# Nanobody design review: PurS

The target is phosphoribosylformylglycinamidine synthase subunit PurS from unclassified Candidatus Micrarchaeota.

Target sequence: MNFVIELIIEYKKGTNNPEGSTIMHELMLKNGYPMVKEVRTGKLLRITLDAKEESEAKSIVEKMCNELRLINPVANTYRIISVMKTT

Starting nanobody, numbered sequentially along the chain: QVQLQESGGGLVQAGGSLTLSCAVSGLVSSISTVGWFRQAPGKEREFVAAILRFAGITYYTDSVKGRFTISRDNAKNTVFLQMNSLKPEDTAVYYCAADRRILLGSYYEADEYDYWGQGTQVTVSS

The predicted pose of the binder on its target:
């Protein structure tokens, strides 16, 4: 079965996010959105893979993240935000 | 909204064994990283072990390698810490922690975990 996994790569807690801060201060706050308290940026990977069930799909993703070091572990973390079966 | 409940703590003689359990409830499908931390009196909370729930990949602090085993039973949404060859220096309150993220280079950092249990006391006597 095919699953589509949406995986977010983002900065870990407490690290600077210069792009997010610039977007907030130079665009949002200056243009009438003072209620914005924080902006953080990241990357979305939309991964289509073959698996027997949702738990196996999540297992494959955890293994890939652990083995392949797709990001700098000091600056970034991974989070699975959705897993959808495509049948 | 995730809740963690530890159990299995107690008093044990040096060289003995205990198994701690961490029951995860609420939005359990969102949890990837589960860890065990411990805090002895007058010390900072320290990392013990962590597991990625779906792959079963495990990490340990050096002082417990070969003695402690972290494992999970996803059908019961429970993570276990099997503690063997216990020493008086293992005496602490043990906390279960969980996070939605796959915490690679940061699984040992307590501040990275969003969800915490109340802790269970482990006392190892001479």
């Amino acid at each position: 079965m095919n699953f589509v996994i949406e995986l977010i790569i983002e900065y870990k807690k407490g690290t600077n996010n210069p792009e997010g801060s610039t977007i907030m201060h130079e665009l949002m706050l200056k243009n009438g959105y003072p209620m914005v308290k924080e902006v953080r940026t990241g990357k979305l990977l939309r991964i289509t893979l073959d698996a027997k069930e949702e738990s196996e799909a999540k297992s494959i993703v955890e293994k890939m993240c652990n083995e392949l070091r797709l990001i700098n572990p000091v600056a970034n973390t991974y989070r699975i935000i959705s897993v959808m079966k495509t049948t | 909204q995730v809740q963690l409940q530890e159990s299995g703590g107690g008093l044990v003689q040096a060289g003995g064994s205990l198994t701690l359990s961490c029951a995860v409830s609420g939005l359990v499908s969102s949890i990837s990283t589960v860890g065990w931390f411990r805090q002895a009196p007058g010390k900072e909370r320290e990392f013990v072990a962590a597991i990625l729930r779906f792959a079963g990949i495990t990490y340990y602090t050096d002082s417990v390698k070969g003695r402690f085993t972290i494992s999970r039973d996803n059908a019961k949404n429970t993570v276990f810490l099997q503690m063997n060859s216990l020493k008086p220096e293992d005496t602490a309150v043990y906390y279960c922690a969980a996070d939605r993220r796959i915490l690679l280079g940061s699984y040992y950092e307590a501040d990275e975990y969003d969800y915490w249990g109340q802790g269970t006391q482990v006392t190892v006597s001479s």

All structures here are modeled and all binding effects predicted, not measured.

## 1. Arg100Glu and Leu104Ile

In the binder's CDR3, Arg100 rests against the target's like-charged Arg79, and Leu104 against its Cys65, Asn66 and Tyr78. For this variant, predicted affinity rises relative to the starting design.

Glu100 only grazes Arg79, Ile104 adds target Pro73, and binder Ser106 now meets target Lys12. Relief of charge repulsion is a likely contributor, though neither edit is isolated. Both carry forward in the best design so far, the incumbent.

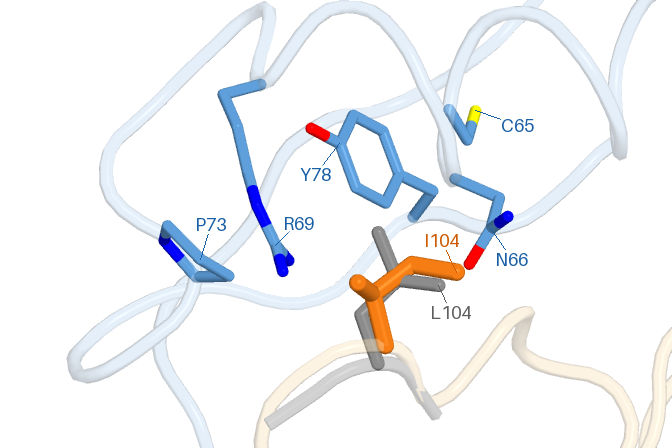
Leu104Ile near target Cys65, Asn66, Pro73 and Tyr78, with the old side chain gray, the new one orange and target residues blue. Only one of the repeated predictions is pictured each time, with dashes for its possible hydrogen bonds; only those that persist from model to model count as bonds in the text.

## 2. Leu52Ser and Ser106Arg

CDR2's Leu52 lies against target Glu62, and CDR3's Ser106 against target Lys12. The modeled variant looks like a far worse binder than the incumbent.

Ser52 hydrogen-bonds to Glu62, but Arg106 puts positive charge beside Lys12, and binder Ser29, Ser32 and Phe54 lose hydrogen bonds. Repulsion or reduced packing could be responsible. The incumbent stays.

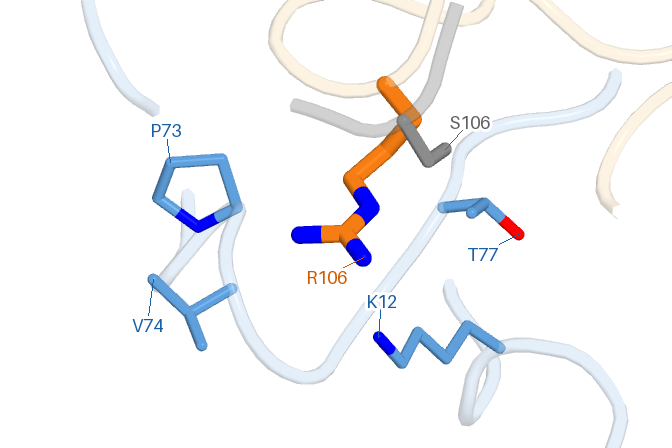
Ser106Arg near target Lys12, Pro73, Val74 and Thr77.

## 3. Arg101Lys and Tyr113Phe

In CDR3, Arg101 contacts target Thr77, Tyr78, Arg79 and the like-charged Lys13, which Tyr113 just brushes. The takeaway for this pair is that predicted binding holds steady.

Lys101 keeps only Thr77 and Arg79, Phe113 has no lasting contact, and binder Glu109 loses its salt bridge to target Lys12. Less repulsion from Lys13 may offset the losses. Neither edit is kept.

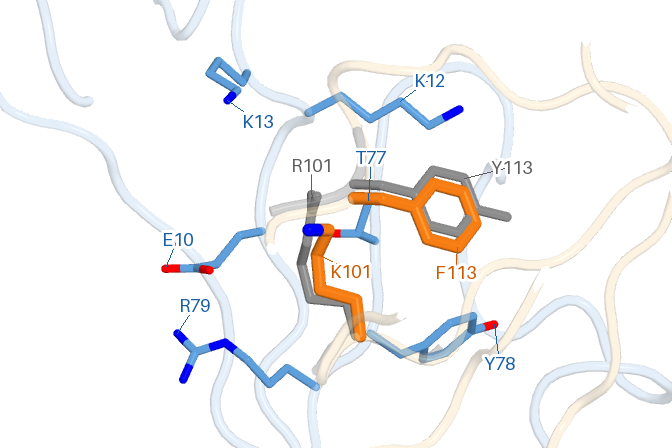
Arg101Lys and Tyr113Phe near target Lys12, Lys13, Thr77, Tyr78 and Arg79.

## 4. Ser32Gln and Ile104Leu

CDR1's Ser32 hydrogen-bonds to target Glu62, while Ile104 covers target Cys65, Asn66, Pro73 and Tyr78. The binder bearing these edits is predicted to stick far worse than the incumbent.

Gln32 turns to target Arg79 and Ile80, bonding to the latter's backbone, and Leu104 loses Pro73. Binder Ser29 and Phe54 also lose hydrogen bonds, suggesting that leaving Glu62 unsettles neighboring contacts. Both edits are dropped.

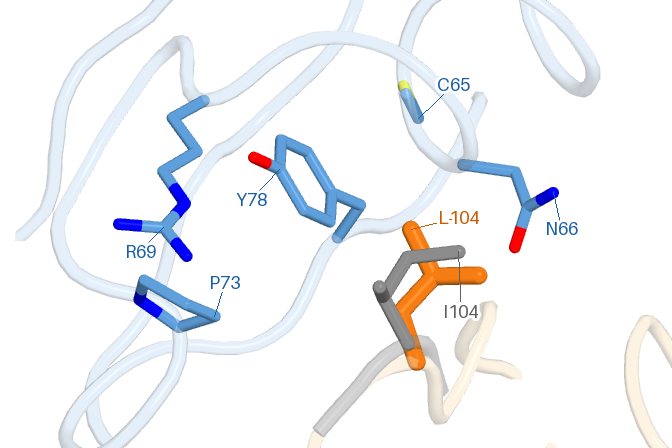
Ile104Leu near target Cys65, Asn66, Pro73 and Tyr78.

## 5. Phe54Ile and Ile102Pro

CDR2's Phe54 lies along the target helix at Ser55, Lys58, Ser59 and Glu62. CDR3's Ile102 nestles among target Glu62, Cys65, Tyr78 and Ile80, pairing backbones with Tyr78. Predicted affinity for this variant falls far below the incumbent's.

No reliable pose emerges. Proline lacks a backbone NH and could disrupt the strand pairing, while isoleucine lacks the ring's broad face. Neither is kept.

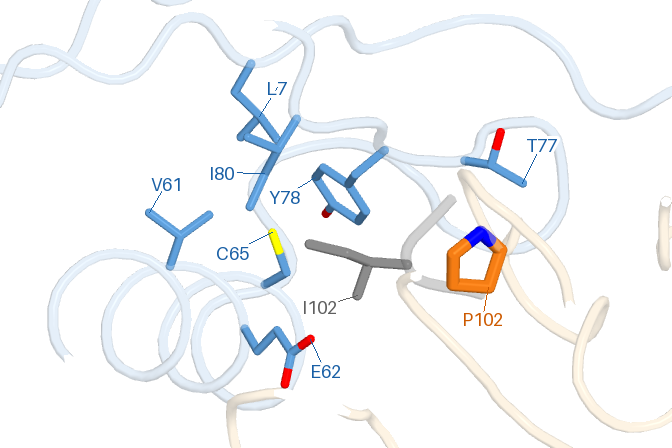
Ile102Pro, laid onto the earlier design's pose, near target Glu62, Cys65, Tyr78 and Ile80.

## 6. Tyr59Asp and Ile104Leu

CDR2's Tyr59 hydrogen-bonds to target Asn66, which Ile104 also touches. In the model, this variant looks like a worse binder than the incumbent.

Asp59, probably too short, finds no stable partner. Leu104 again misses target Pro73, and binder Glu112 loosens its hold on target Lys13. Either edit could be costly, and both are discarded.

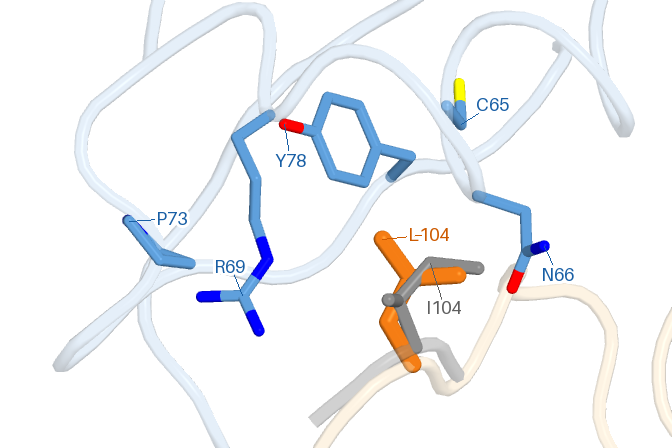
Ile104Leu beside target Cys65, Asn66, Arg69, Pro73 and Tyr78.

## 7. Leu52Val and Phe54Met

Both CDR2 residues press on target Glu62, with Phe54 extending along the helix. Here the takeaway is that predicted binding deteriorates.

The replacements touch the same residues, but the backbone bond from position 54 to target Ser59 disappears, as does binder Ser32's bond to Glu62. Smaller valine and flexible methionine may fit less snugly. The incumbent stands.

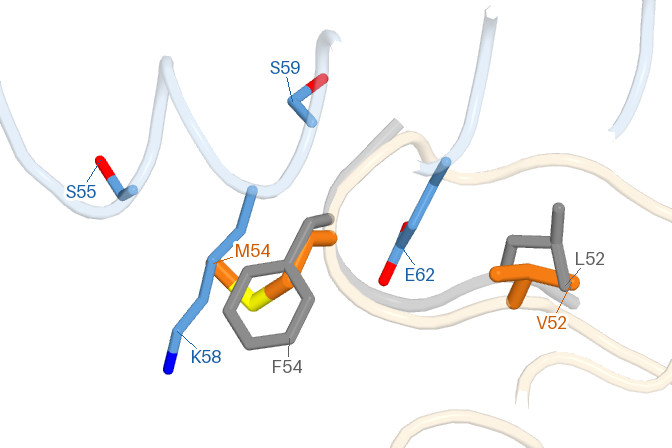
Phe54Met and Leu52Val near target Ser55, Lys58, Ser59 and Glu62.

## 8. Gly105Asn and Asp111Asn

In CDR3, Gly105 skims target Lys12 and Pro73, and Asp111 skims target Lys13. The binder with both edits is expected to stick about as well as the incumbent.

Asn105 and Asn111 remain marginal contacts to Pro73 and Lys13 respectively, which probably explains the tolerance. Neither carries forward.

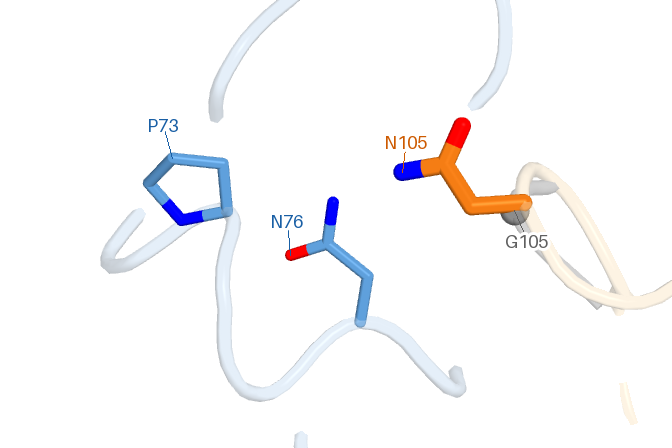
Gly105Asn near target Pro73 and Asn76.

## 9. Ser32His and Ile104Val

Ser32 supplies a hydrogen bond to target Glu62, and Ile104 spans target Cys65, Asn66, Pro73 and Tyr78. For this variant, predicted affinity rises over the incumbent's.

His32 keeps the Glu62 bond and adds packing against target Lys58, while binder Glu100 forms a salt bridge with target Arg79. These gains plausibly outweigh new repulsion between binder Arg101 and Arg79. Val104 gives up Pro73 and binder Phe54 its Ser59 bond, so neither contact appears essential. This variant becomes the incumbent.

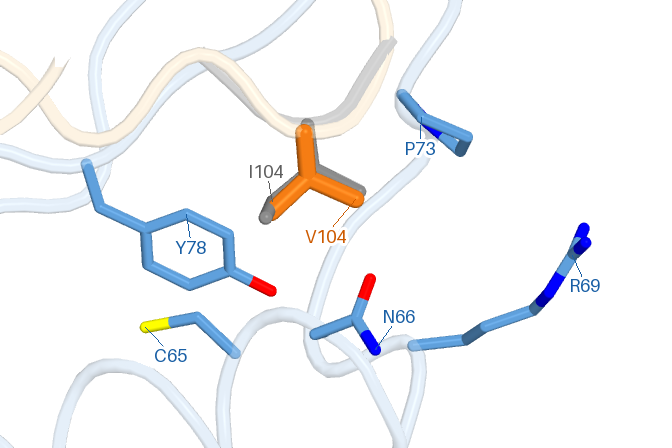
Ile104Val near target Cys65, Asn66, Pro73 and Tyr78.

## 10. Asp99Gln and Ile102Tyr

CDR3's Asp99 grazes target Lys13. Ile102 fills its hydrophobic site, with backbone bonds to target Thr77 and Tyr78. The modeled variant looks like a much poorer binder than the incumbent.

Gln99 has no persistent contact. Tyr102 retains only target Cys65 and Ile80, losing its backbone bonds, and binder Glu100's salt bridge breaks. The ring may be too bulky to let the backbones meet. Both edits are dropped.

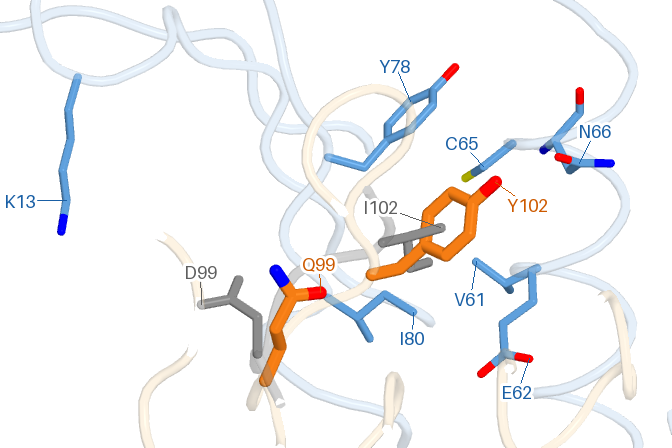
Ile102Tyr and Asp99Gln with target Lys13, Glu62, Cys65, Tyr78 and Ile80.

## 11. Ile102Thr and Glu112Arg

Ile102 sits against the target's Tyr78 strand, while CDR3's Glu112 contacts target Lys12 and hydrogen-bonds with Lys13. The takeaway is that predicted binding deteriorates sharply.

The model gives no dependable pose. Threonine offers less hydrophobic surface, and arginine would bring positive charge to the lysines, so either might be responsible. The incumbent remains.

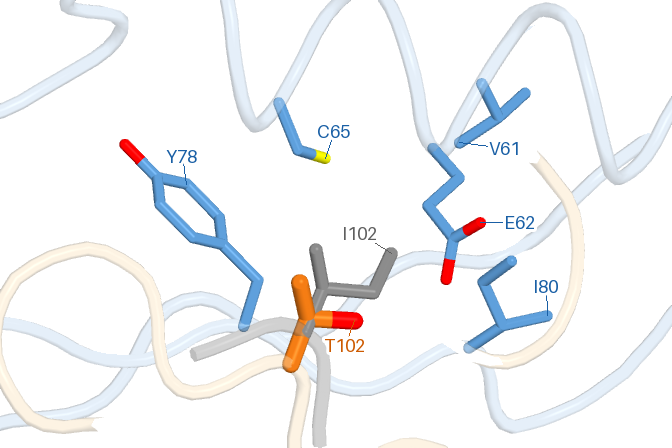
Ile102Thr near target Val61, Glu62, Cys65, Tyr78 and Ile80.

## 12. His32Leu and Asp114Asn

His32 engages target Lys58 and Glu62, and CDR3's Asp114 forms a salt bridge with target Lys13. The binder bearing this pair is predicted to stick worse than the incumbent.

Leu32 shifts to target Ile80, and Asn114 makes a neutral hydrogen bond to Lys13. Binder Asp99 takes over that salt bridge, apparently without making up for the polar contacts lost at binder positions 29, 32 and 100. Neither edit is kept.

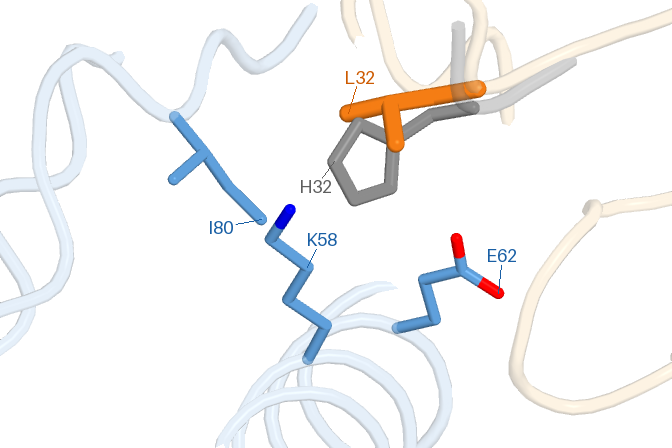
His32Leu near target Lys58, Glu62 and Ile80.

## 13. Phe54Lys and Leu103Arg

Phe54 covers the target helix around Lys58, while CDR3's Leu103 hardly reaches target Thr77. Predicted affinity for this variant falls steeply from the incumbent's.

With no trustworthy pose, contacts cannot explain the result. Losing the ring and adding positive charge to a lysine-rich site are plausible causes. Both edits are discarded.

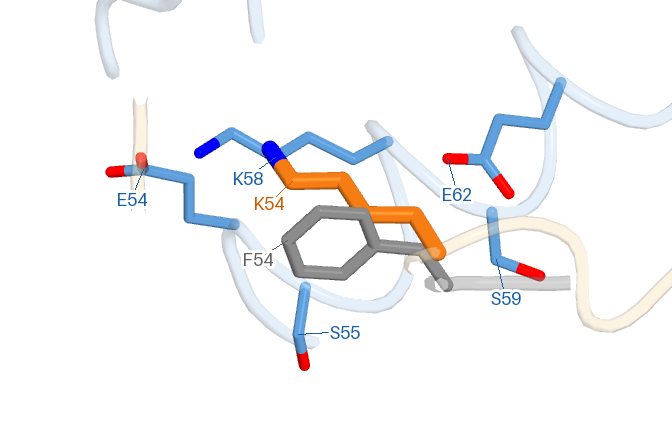
Phe54Lys, laid onto the earlier design's pose, near target Glu54, Ser55, Lys58, Ser59 and Glu62.

## 14. Arg53Leu and Ile57Arg

In CDR2, Arg53 brushes target Glu62, and Ile57 rests on target Lys63 and Asn66. As modeled, the variant looks like a weaker binder than the incumbent.

Leu53 stays peripheral, and Arg57 keeps only Asn66. Arginine may be avoiding Lys63's charge, though contacts also shift elsewhere. The incumbent stays.

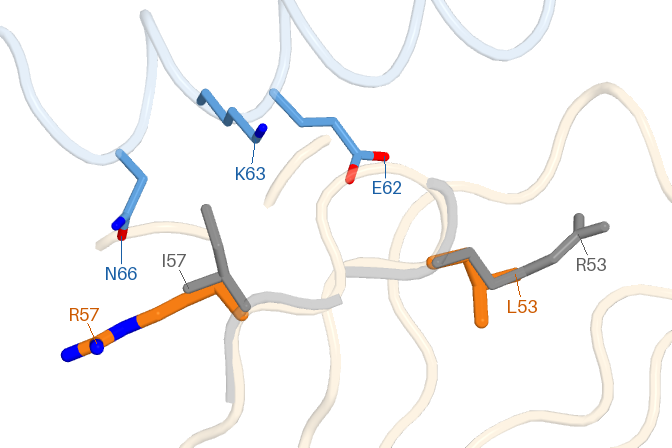
Ile57Arg and Arg53Leu near target Glu62, Lys63 and Asn66.

## 15. Ala55His and Asp111Tyr

CDR2's Ala55 tucks against target Ser59 and Lys63, its backbone bonding to Glu62. Asp111 lies at the fringe of target Lys13. The takeaway is that predicted binding deteriorates greatly.

His55 trades Ser59 for packing on Glu62, and Tyr111 leans on Lys13. Despite new backbone bonds to Glu62, binder Ser29 and His32 release target Lys58, and binder Phe54 leaves target Ser55. Added bulk may displace the loops. Neither edit is kept.

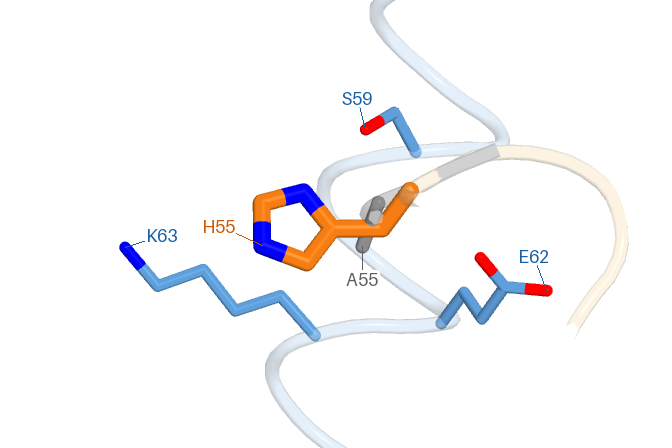
Ala55His near target Ser59, Glu62 and Lys63.

## 16. His32Phe and Gly105Phe

His32 packs against target Lys58 and bonds to Glu62, while Gly105 scarcely meets target Pro73. The binder carrying both edits is expected to stick worse than the incumbent.

Phe32 contacts target Lys58, Glu62 and Ile80 but cannot make the hydrogen bond. Phe105 reaches target Arg69, Ile71 and Pro73, while binder Ile102 loses its Thr77 bond and Tyr78 packing. The added surface seems not to repay these losses, and both edits are dropped.

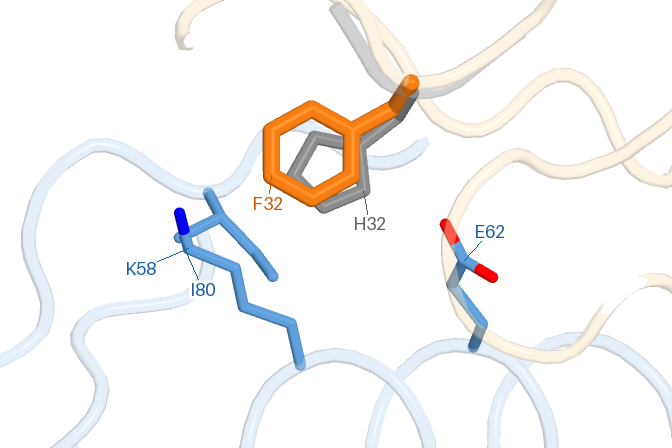
His32Phe near target Lys58, Glu62 and Ile80.

## 17. Arg53Lys and Phe54Arg

Arg53 lightly touches target Glu62, and Phe54 stretches from there to target Ser55. For this variant, predicted affinity falls relative to the incumbent.

Lys53 remains marginal. Arg54 loses Ser55 and sits close to target Lys58, so repulsion and reduced packing are likely causes. The incumbent is retained.

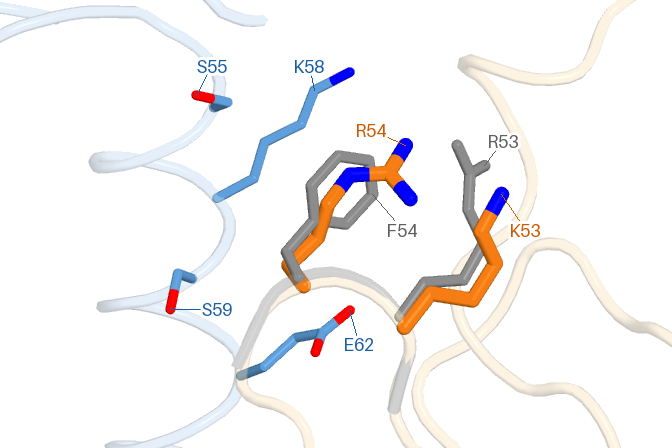
Phe54Arg and Arg53Lys near target Ser55, Lys58, Ser59 and Glu62.

## The best design

The step 9 design, differing from the start by Ser32His, Arg100Glu and Leu104Val, is best overall. It has a confidently modeled interface and is predicted to bind far better than the start.

Final sequence: QVQLQESGGGLVQAGGSLTLSCAVSGLVSSIHTVGWFRQAPGKEREFVAAILRFAGITYYTDSVKGRFTISRDNAKNTVFLQMNSLKPEDTAVYYCAADERILVGSYYEADEYDYWGQGTQVTVSS

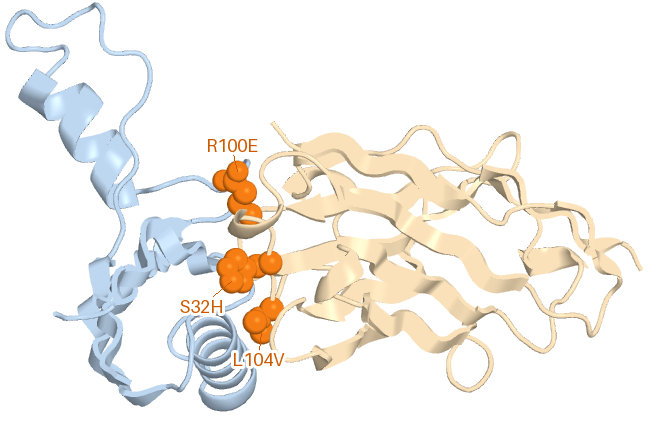
The final complex, with the target pale blue, the binder pale orange and side chains that differ from the start as orange spheres.

## What this target wants

Because edits came in pairs, preferences at single positions are inferences.

Along the target helix, the predictions favor binder His32, which packs on Lys58 while hydrogen-bonding to Glu62. They also favor aromatic Phe54, small Ala55, aliphatic Leu52 and Ile57, and Tyr59 reaching target Asn66.

Around target Cys65 and Tyr78, they favor binder Ile102 with its backbone pairing intact, and a β-branched hydrophobic residue such as valine at 104. Near target Lys12, Lys13 and Arg79, they favor acidic binder residues at 100, 109, 112 and 114.

The changes to avoid, on these predictions, are new positive charge facing the target's lysines, replacements for Phe54 or Ile102, bulk at 55, and side chains at 32 that abandon the Glu62 hydrogen bond.